# Antibody Fv variants against a Neisseriaceae colicin immunity protein

The surface this antibody Fv covers on the colicin immunity protein from Neisseriaceae runs from an acidic stretch, across a hydrophobic patch formed by helices, to loops bearing tyrosine and tryptophan.

Target sequence: MTHDELMDLAERILTEEDDEVLSGLMEQFDRNVPHPEGSSLFFYPEGWNARNGGLAGYAPTAEEVVDTCLAYRPICL

Starting design: VH: QVQLVQSGAEVKKPGASVKVSCKAFGYDFDLYPIHWVRQAPGQGLEWVGWIPKFNDGVNYAQKFQGRVTMTRDTSISTAYMELSRLRSDDTAVYYCARDRQINYYLDIWGQGTMVTVSS VL: DIQMTQSPSSVSASVGDRVTIACRASESVSNYLNWYQQRPGKAPQLLIYAASTLYSGVPSRFSGSGSGTDFTLTINSLQPEDFATYYCQQSYSDHWTFGGGTKLEIK

Co-folded model of the target and the binder:
């Protein structure tokens, strides 16, 4: 999937209100990025937990999520 | 169908505690925060607090600090709100609601749980 | 905490009327402003999020506008089912807050 196609998918995820449609879009996104958190990054910052602070102000752009997901370098063992 | 179903009405005496449950159906419970909002008879909506996807990182309105505990059990898709040291002005309907997290709005609300505190 | 002030606190109107409800925040909430409708004895229901985005299934006679501190909910051509209480709510800060509500009554 190209960067432009991922951007289109990300924009749909950010605006989708139907739970079933959104679930399908997130599954499609996750299949096309190397990042293990994938589409959860639309909801929560990378590596989020309570020690990282609250969620106030977390509102990533489609580009920020896509770029973070594509920049991920998995550890090859 | 997507819904939140709350536990039944409670009658308590001053000084007691109450624990209200909120069970989710039809969506990925683990992904979304749950907020608690109360409404005293004839009054407006008052935000109590929220619990994110995990049991830590809760945030409570200042007036409830030290008296409220919010938890969730992902194995049964259920959120809980416990309010202690009850007093008569805690008499209200308590709602749970799903935070969509993207754009920060409450799209699914439980039916509400009436908690009555009287001597 | 960010205070949300709604006006008017109540309004009487007739079917077919156009009604506006104002909501003012004590500090900027950007576009993180939601509107809810609550019928007597029922849970609130979402109408509008992000100041102006109409939630799915909400009739197009509802609209929202504003950003920052000043927001408006407009109902064009009131219907019998629109007689309810309306709340604005900010989701910008760590502590969410609601306006005091506006009760819309049939004249």
């Amino acid at each position: 999937m190209t960067h432009d196609e991922l951007m289109d998918l990300a924009e749909r995820i950010l605006t989708e209100e139907d739970d079933e449609v959104l679930s399908g879009l997130m599954e499609q996104f996750d299949r096309n990025v190397p990042h293990p958190e994938g589409s959860s990054l639309f909801f929560y910052p990378e590596g989020w937990n309570a020690r990282n602070g609250g969620l106030a102000g977390y509102a990533p752009t489609a580009e920020e999520v896509v770029d973070t997901c594509l920049a991920y370098r998995p550890i090859c063992l | 169908q997507v819904q939140l179903v709350q536990s039944g009405a409670e009658v308590k005496k001053p000084g007691a505690s109450v624990k209200v449950s909120c069970k989710a159906f039809g969506y990925d419970f683990d992904l979304y925060p749950i907020h608690w909002v109360r409404q005293a008879p004839g009054q407006g909506l008052e935000w109590v607090g929220w619990i994110p996807k995990f049991n830590d990182g809760v945030n409570y309105a200042q007036k409830f600090q030290g008296r409220v505990t919010m938890t969730r059990d992902t194995s049964i898709s259920t959120a809980y709100m416990e309010l202690s040291r009850l007093r008569s002005d805690d008499t209200a309907v308590y709602y749970c609601a799903r935070d969509r997290q993207i754009n920060y709005y409450l799209d699914i609300w439980g039916q509400g749980t009436m908690v009555t505190v009287s001597s | 905490d960010i205070q949300m002030t709604q006006s008017p606190s109540s309004v009487s109107a007739s079917v077919g009327d156009r009604v506006t409800i104002a909501c003012r925040a004590s500090e900027s909430v950007s576009n993180y402003l939601n509107w809810y409708q609550q019928r007597p004895g029922k849970a609130p229901q979402l109408l509008i999020y992000a100041a102006s985005t109409l939630y799915s299934g909400v009739p197009s006679r509802f609209s929202g506008s504003g950003s920052g501190t000043d927001f408006t909910l407009t109902i064009n051509s009131l219907q019998p089912e629109d007689f309810a209480t309306y709340y604005c709510q900010q989701s910008y800060s760590d502590h969410w807050t609601f306006g005091g509500g506006t009760k819309l009554e049939i004249k």

All structures and binding effects here are computed, not measured, and may be mistaken. Binder residues are marked HC (heavy chain) or LC (light chain), and unmarked residues belong to the target. Numbering is sequential along each chain. Each mutant is made from and compared with the working design, the best so far, which is initially the starting design.

## HC R100K

HC R100K, in CDR-H3, is predicted to be severely damaging. HC Arg100 forms a salt bridge with target Asp19, rests against Glu17 and hydrogen-bonds to the backbone of Glu16 and Glu17. The lysine mutant cannot be placed reliably. Positive charge alone seems insufficient, probably because lysine's amine cannot span as many acceptors as arginine's broad guanidinium group.

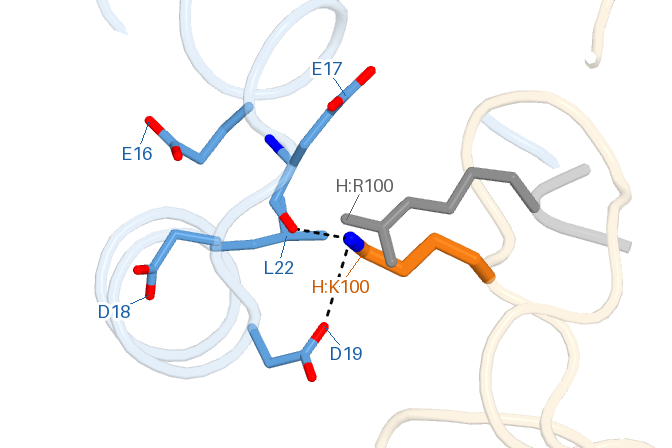
HC R100K near target Glu16, Glu17 and Asp19, with the old side chain gray, the new one orange and target residues blue. In every panel, a dashed line is a polar contact in that particular model; only those that persist from model to model count as bonds in the text.

## HC Y32F

With HC Y32F, in CDR-H1, the modelled interaction is essentially unchanged. Either ring lies against target Phe43, which suggests that the hydroxyl adds little to this aromatic contact. The working design keeps tyrosine.

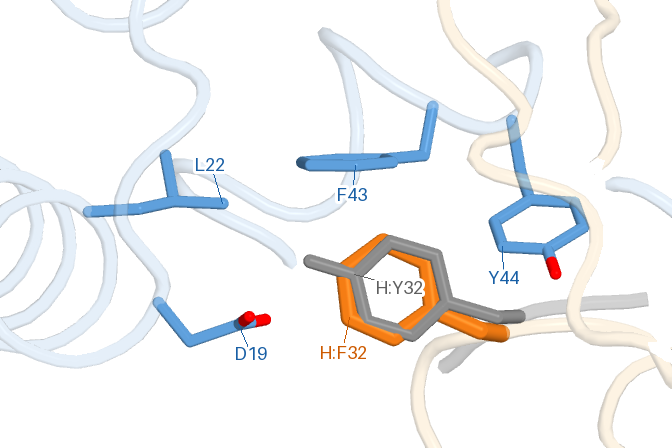
HC Y32F with target Asp19, Leu22, Phe43 and Tyr44.

## HC P52V

The modelled interaction gets stronger with HC P52V, in CDR-H2. Proline contacts target Trp48, whereas valine reaches both Trp48 and Tyr44. Its branched hydrocarbon may fit these rings well enough to offset losses nearby, where HC Trp50 leaves Leu55 and HC Asp56 draws back from Ala50. The mutation enters the working design.

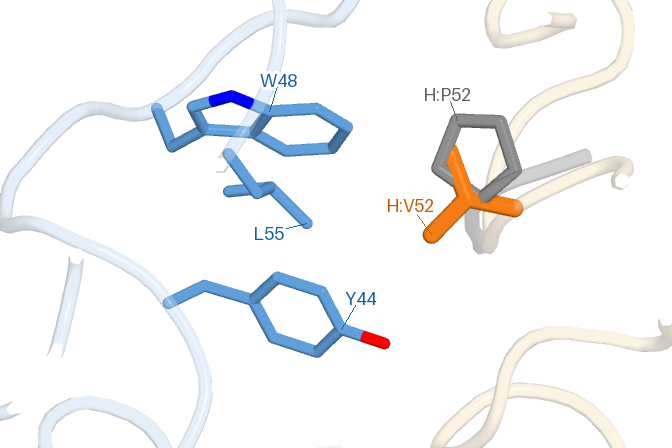
HC P52V beside target Tyr44, Trp48 and Leu55.

## HC R98E

HC R98E makes the modelled interaction much weaker. HC Arg98, at the base of CDR-H3, forms a salt bridge with target Asp19, and the mutant has no dependable bound structure. Reversing the charge presumably turns attraction to this acidic stretch into repulsion, and arginine stays.

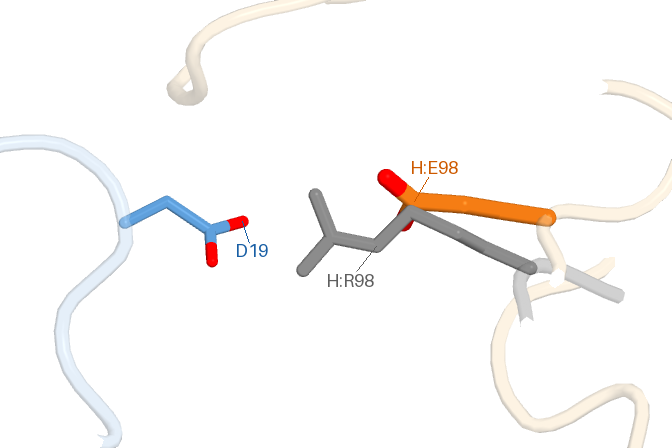
HC R98E with target Asp19.

## LC Y32K

LC Y32K, in CDR-L1, is predicted to be damaging and is not kept. Tyrosine and lysine both only graze target Ala59. Elsewhere, LC Tyr49 loses its packing against Glu17, which could reflect a shift of the light chain, but the contacts at the mutated position do not explain the result.

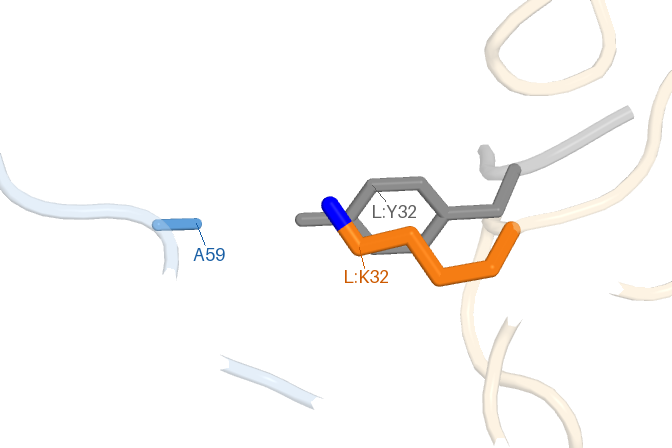
LC Y32K near target Ala59.

## HC I102L

The modelled interaction gets far weaker with HC I102L, in CDR-H3. HC Ile102 sits against target Leu14, Phe42 and Phe43 in the hydrophobic patch, while the leucine mutant's placement is uncertain. Since the two side chains match in size and are similarly hydrophobic, the position of the branch probably matters. Isoleucine is retained.

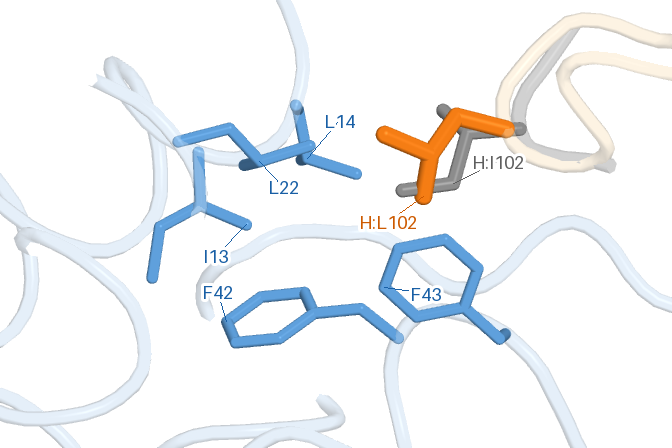
HC I102L among target Ile13, Leu14, Leu22, Phe42 and Phe43.

## HC Q101W

HC Q101W, also in CDR-H3, is predicted to be highly damaging. HC Gln101 lies along target Phe43 and Tyr44 and hydrogen-bonds to the Phe43 backbone. No trustworthy complex emerges with tryptophan, whose rigid double ring may be too large for the space. Glutamine remains.

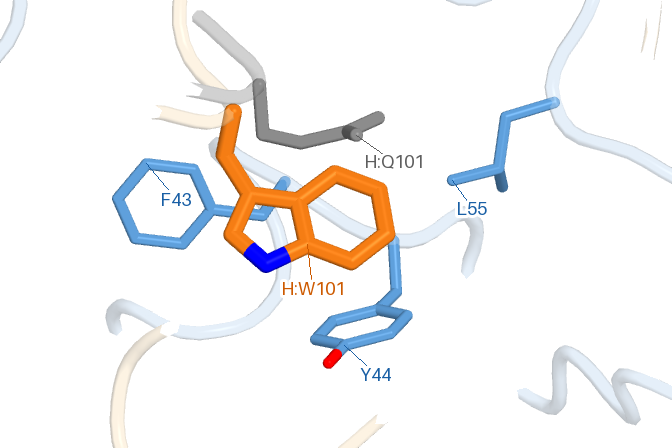
HC Q101W beside target Phe43, Tyr44 and Leu55.

## HC I102Y

HC I102Y leaves the modelled interaction much weaker and is dropped. Where isoleucine nestles against target Leu14, Phe42 and Phe43, tyrosine cannot be positioned with confidence. A likely difficulty is that it brings both extra bulk and a polar hydroxyl to a nonpolar site.

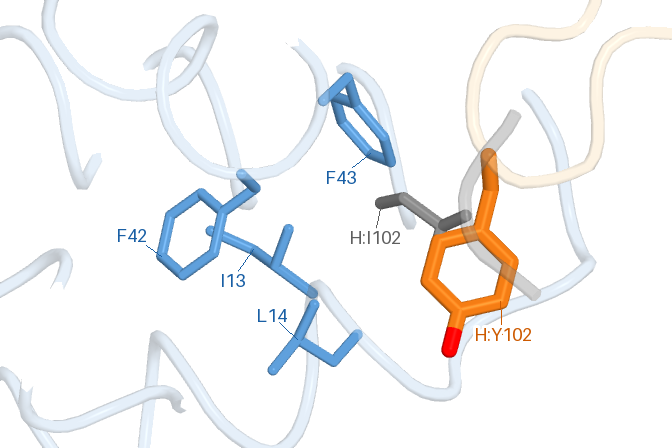
HC I102Y with target Ile13, Leu14, Phe42 and Phe43.

## HC N55E

HC N55E, in CDR-H2, is predicted to be advantageous and joins the working design. Asparagine makes no consistent contact, and glutamate merely brushes target Ala50. Nearby, however, HC Trp50 regains Leu55 and HC Phe54 picks up Tyr44. The benefit may therefore be indirect, coming from how the loop presents its aromatic side chains.

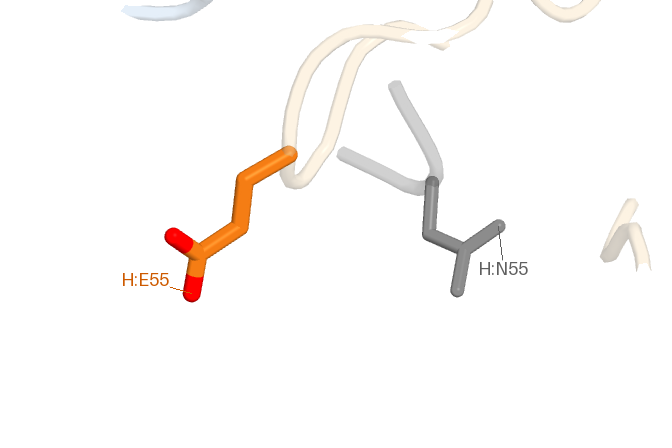
HC N55E, with the old binder laid onto the new pose and no target residue close enough to draw.

## LC Y55N

LC Y55N, in CDR-L2, is predicted to be tolerated, with no clear gain. Tyrosine leans on target Glu17, while asparagine has no lasting contact. LC Tyr49 also loses its packing against Glu17, and LC Ser56 its hydrogen bonds to that residue, so these light-chain contacts appear to contribute little. The working design is unchanged.

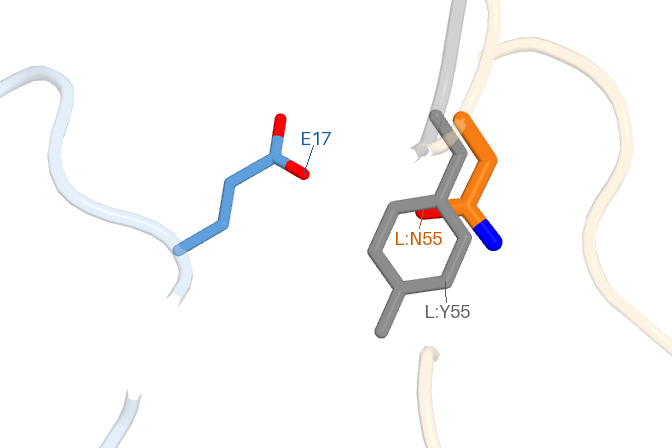
LC Y55N near target Glu17.

## HC Q101L

The modelled interaction stays about the same with HC Q101L. Leucine preserves the packing against target Phe43 and Tyr44 but gives up the backbone hydrogen bond, while HC Glu55 gains a salt bridge with Arg51. Either that hydrogen bond is dispensable or other changes, such as the new bridge, may make up for it. The mutation is not carried forward.

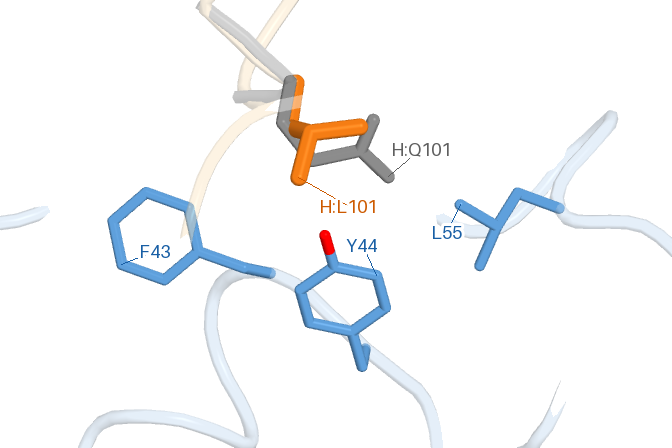
HC Q101L beside target Phe43, Tyr44 and Leu55.

## HC Q101Y

With HC Q101Y, the modelled interaction gets far weaker. Glutamine's fit against target Phe43 and Tyr44 gives way to a complex too uncertain to interpret. Together with the tryptophan and leucine mutants, this suggests that size and shape matter more here than polarity. The working design keeps glutamine.

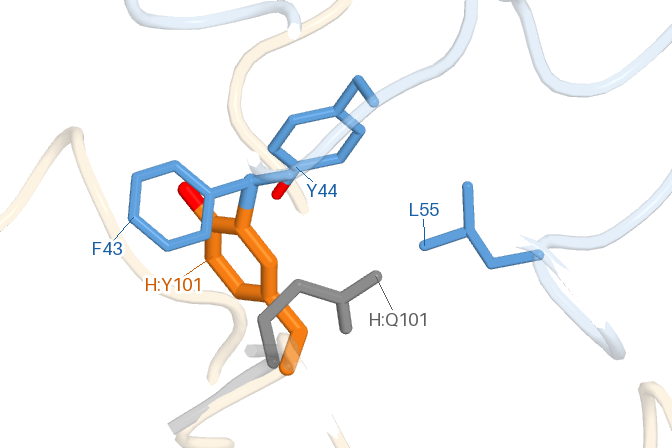
HC Q101Y with target Phe43, Tyr44 and Leu55.

## HC R100G

HC R100G is predicted to be very damaging and is set aside. Glycine removes the side chain that engages target Asp19 and the backbone of Glu16 and Glu17, and no convincing bound arrangement remains. Added loop flexibility may contribute, but the similar result with lysine points to the missing guanidinium group.

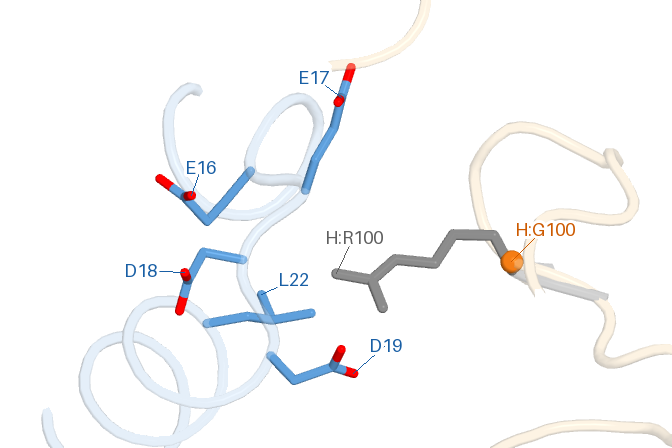
HC R100G laid onto the earlier design's pose, near target Glu16, Glu17 and Asp19.

## LC D94L

LC D94L, in CDR-L3, makes little difference to the modelled interaction. Aspartate touches target Ala56 and hydrogen-bonds to its backbone, whereas leucine keeps only the packing. The bond may be worth little at the edge of the interface, where water can compete for it. Aspartate stays.

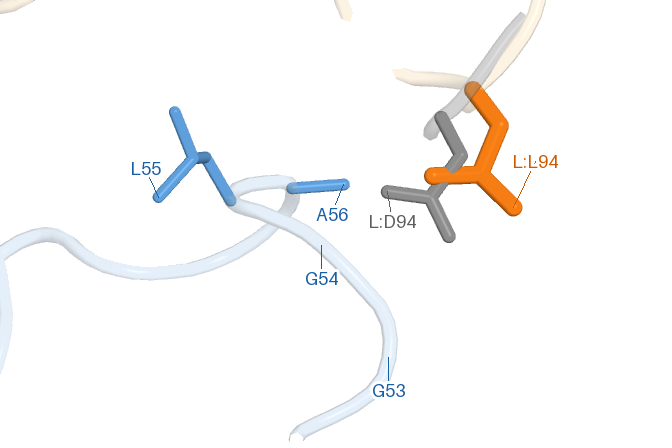
LC D94L alongside target Gly53, Gly54, Leu55 and Ala56.

## LC Y32M

The modelled interaction gets weaker with LC Y32M, so tyrosine is retained. Methionine loses even the glancing contact with target Ala59, and LC Tyr49 again stops packing against Glu17. That packing is also lost in the tolerated LC Y55N mutant, making it a poor explanation. LC Tyr32 may instead support neighbouring binder loops, though the contacts do not establish this.

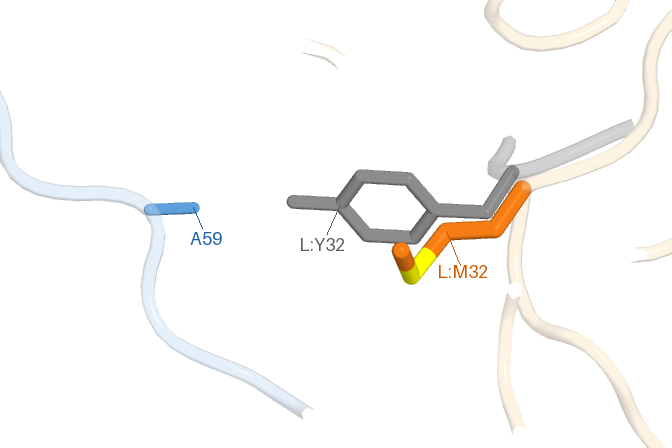
LC Y32M near target Ala59.

## HC D56W

HC D56W, in CDR-H2, is predicted to be strongly damaging and is not adopted. Aspartate scarcely reaches target Ala50, while tryptophan settles against Ala50 and Arg51, and HC Lys53 gains contact with Tyr44. However, HC Phe54 comes away from both Tyr44 and Trp48. The large ring seems to gain its contacts at the expense of more valuable aromatic packing.

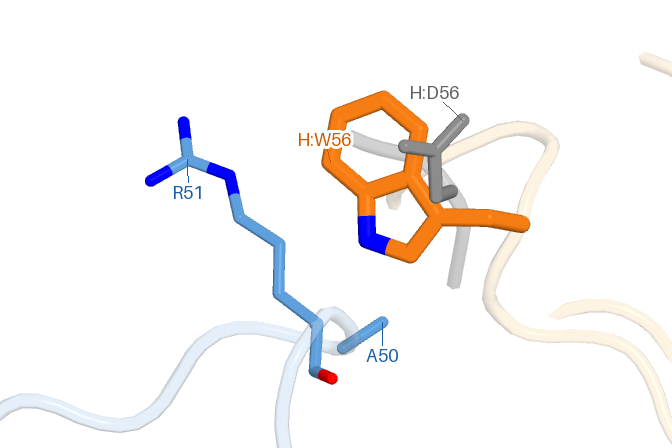
HC D56W with target Ala50 and Arg51.

## LC Y55R

LC Y55R makes the modelled interaction stronger and becomes part of the working design. The direct contacts do not account for this: arginine only skims target Glu17, where tyrosine packs, and LC Ser56 loses its side-chain hydrogen bond to that residue. Since neutral asparagine brings no gain here, longer-range attraction between arginine and the acidic stretch is a plausible cause.

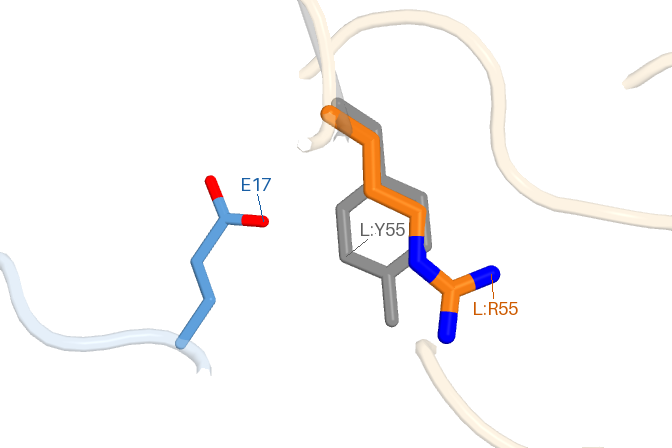
LC Y55R near target Glu17.

## HC I102F

HC I102F is predicted to be severely damaging, and isoleucine stays. Phenylalanine keeps the contacts with target Leu14, Phe42 and Phe43 and adds Ile13, while LC Tyr49 loses its packing against Glu17. These changes alone do not explain so large a penalty. As with leucine and tyrosine, the shape may suit the patch or the binder loop poorly.

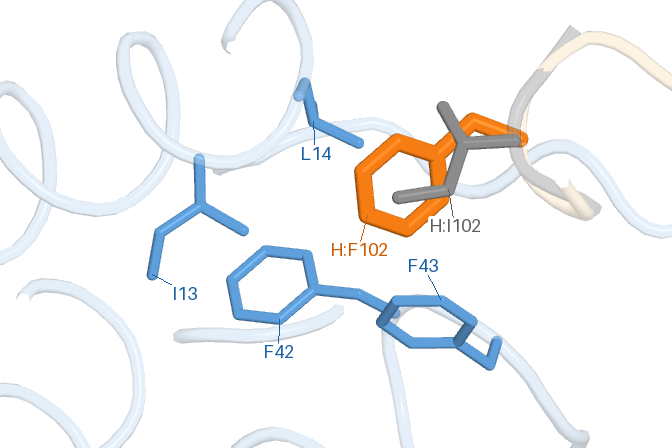
HC I102F among target Ile13, Leu14, Phe42 and Phe43.

## HC P52V + HC N55E + LC Y55R

The best design overall carries HC P52V + HC N55E + LC Y55R. Its modelled interaction is far stronger than that of the starting design, and its interface is predicted with confidence.

Final design: VH: QVQLVQSGAEVKKPGASVKVSCKAFGYDFDLYPIHWVRQAPGQGLEWVGWIVKFEDGVNYAQKFQGRVTMTRDTSISTAYMELSRLRSDDTAVYYCARDRQINYYLDIWGQGTMVTVSS VL: DIQMTQSPSSVSASVGDRVTIACRASESVSNYLNWYQQRPGKAPQLLIYAASTLRSGVPSRFSGSGSGTDFTLTINSLQPEDFATYYCQQSYSDHWTFGGGTKLEIK

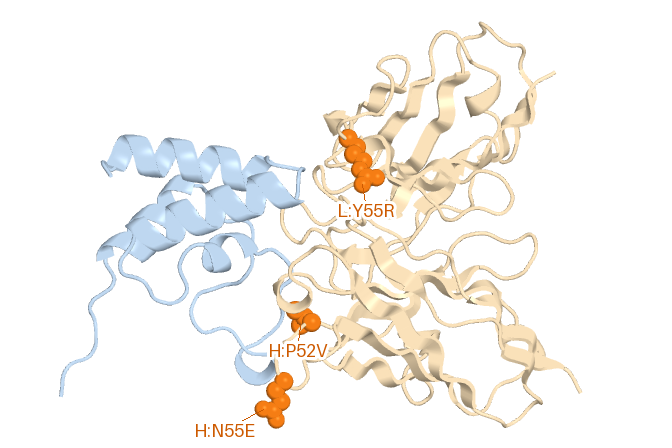
The whole final complex, with the target pale blue, the binder pale orange and the side chains of HC P52V + HC N55E + LC Y55R as orange spheres.

## What this target wants from a binder

The predictions favor an interface built around CDR-H3. HC Arg98 and HC Arg100 pair with target Asp19, and the latter also holds the adjacent acidic loop by its backbone. The patch of Leu14, Phe42 and Phe43 prefers the β-branched HC Ile102 to every replacement tried. Against Phe43 and Tyr44, HC position 101 takes a medium-sized, nonaromatic side chain, either glutamine or leucine.

Around this core, the predictions favor HC Val52 and HC Phe54 against Tyr44 and Trp48, glutamate at HC position 55, and arginine at LC position 55 near the acidic stretch. LC Tyr32 is preferred despite its slight contact, while HC position 32 accepts phenylalanine and LC position 94 accepts leucine.

They argue against charge reversal at HC position 98, lysine or glycine at HC position 100, aromatic rings at HC positions 101 and 102, and tryptophan at HC position 56. On this surface, added bulk can touch more of the target and still weaken predicted binding.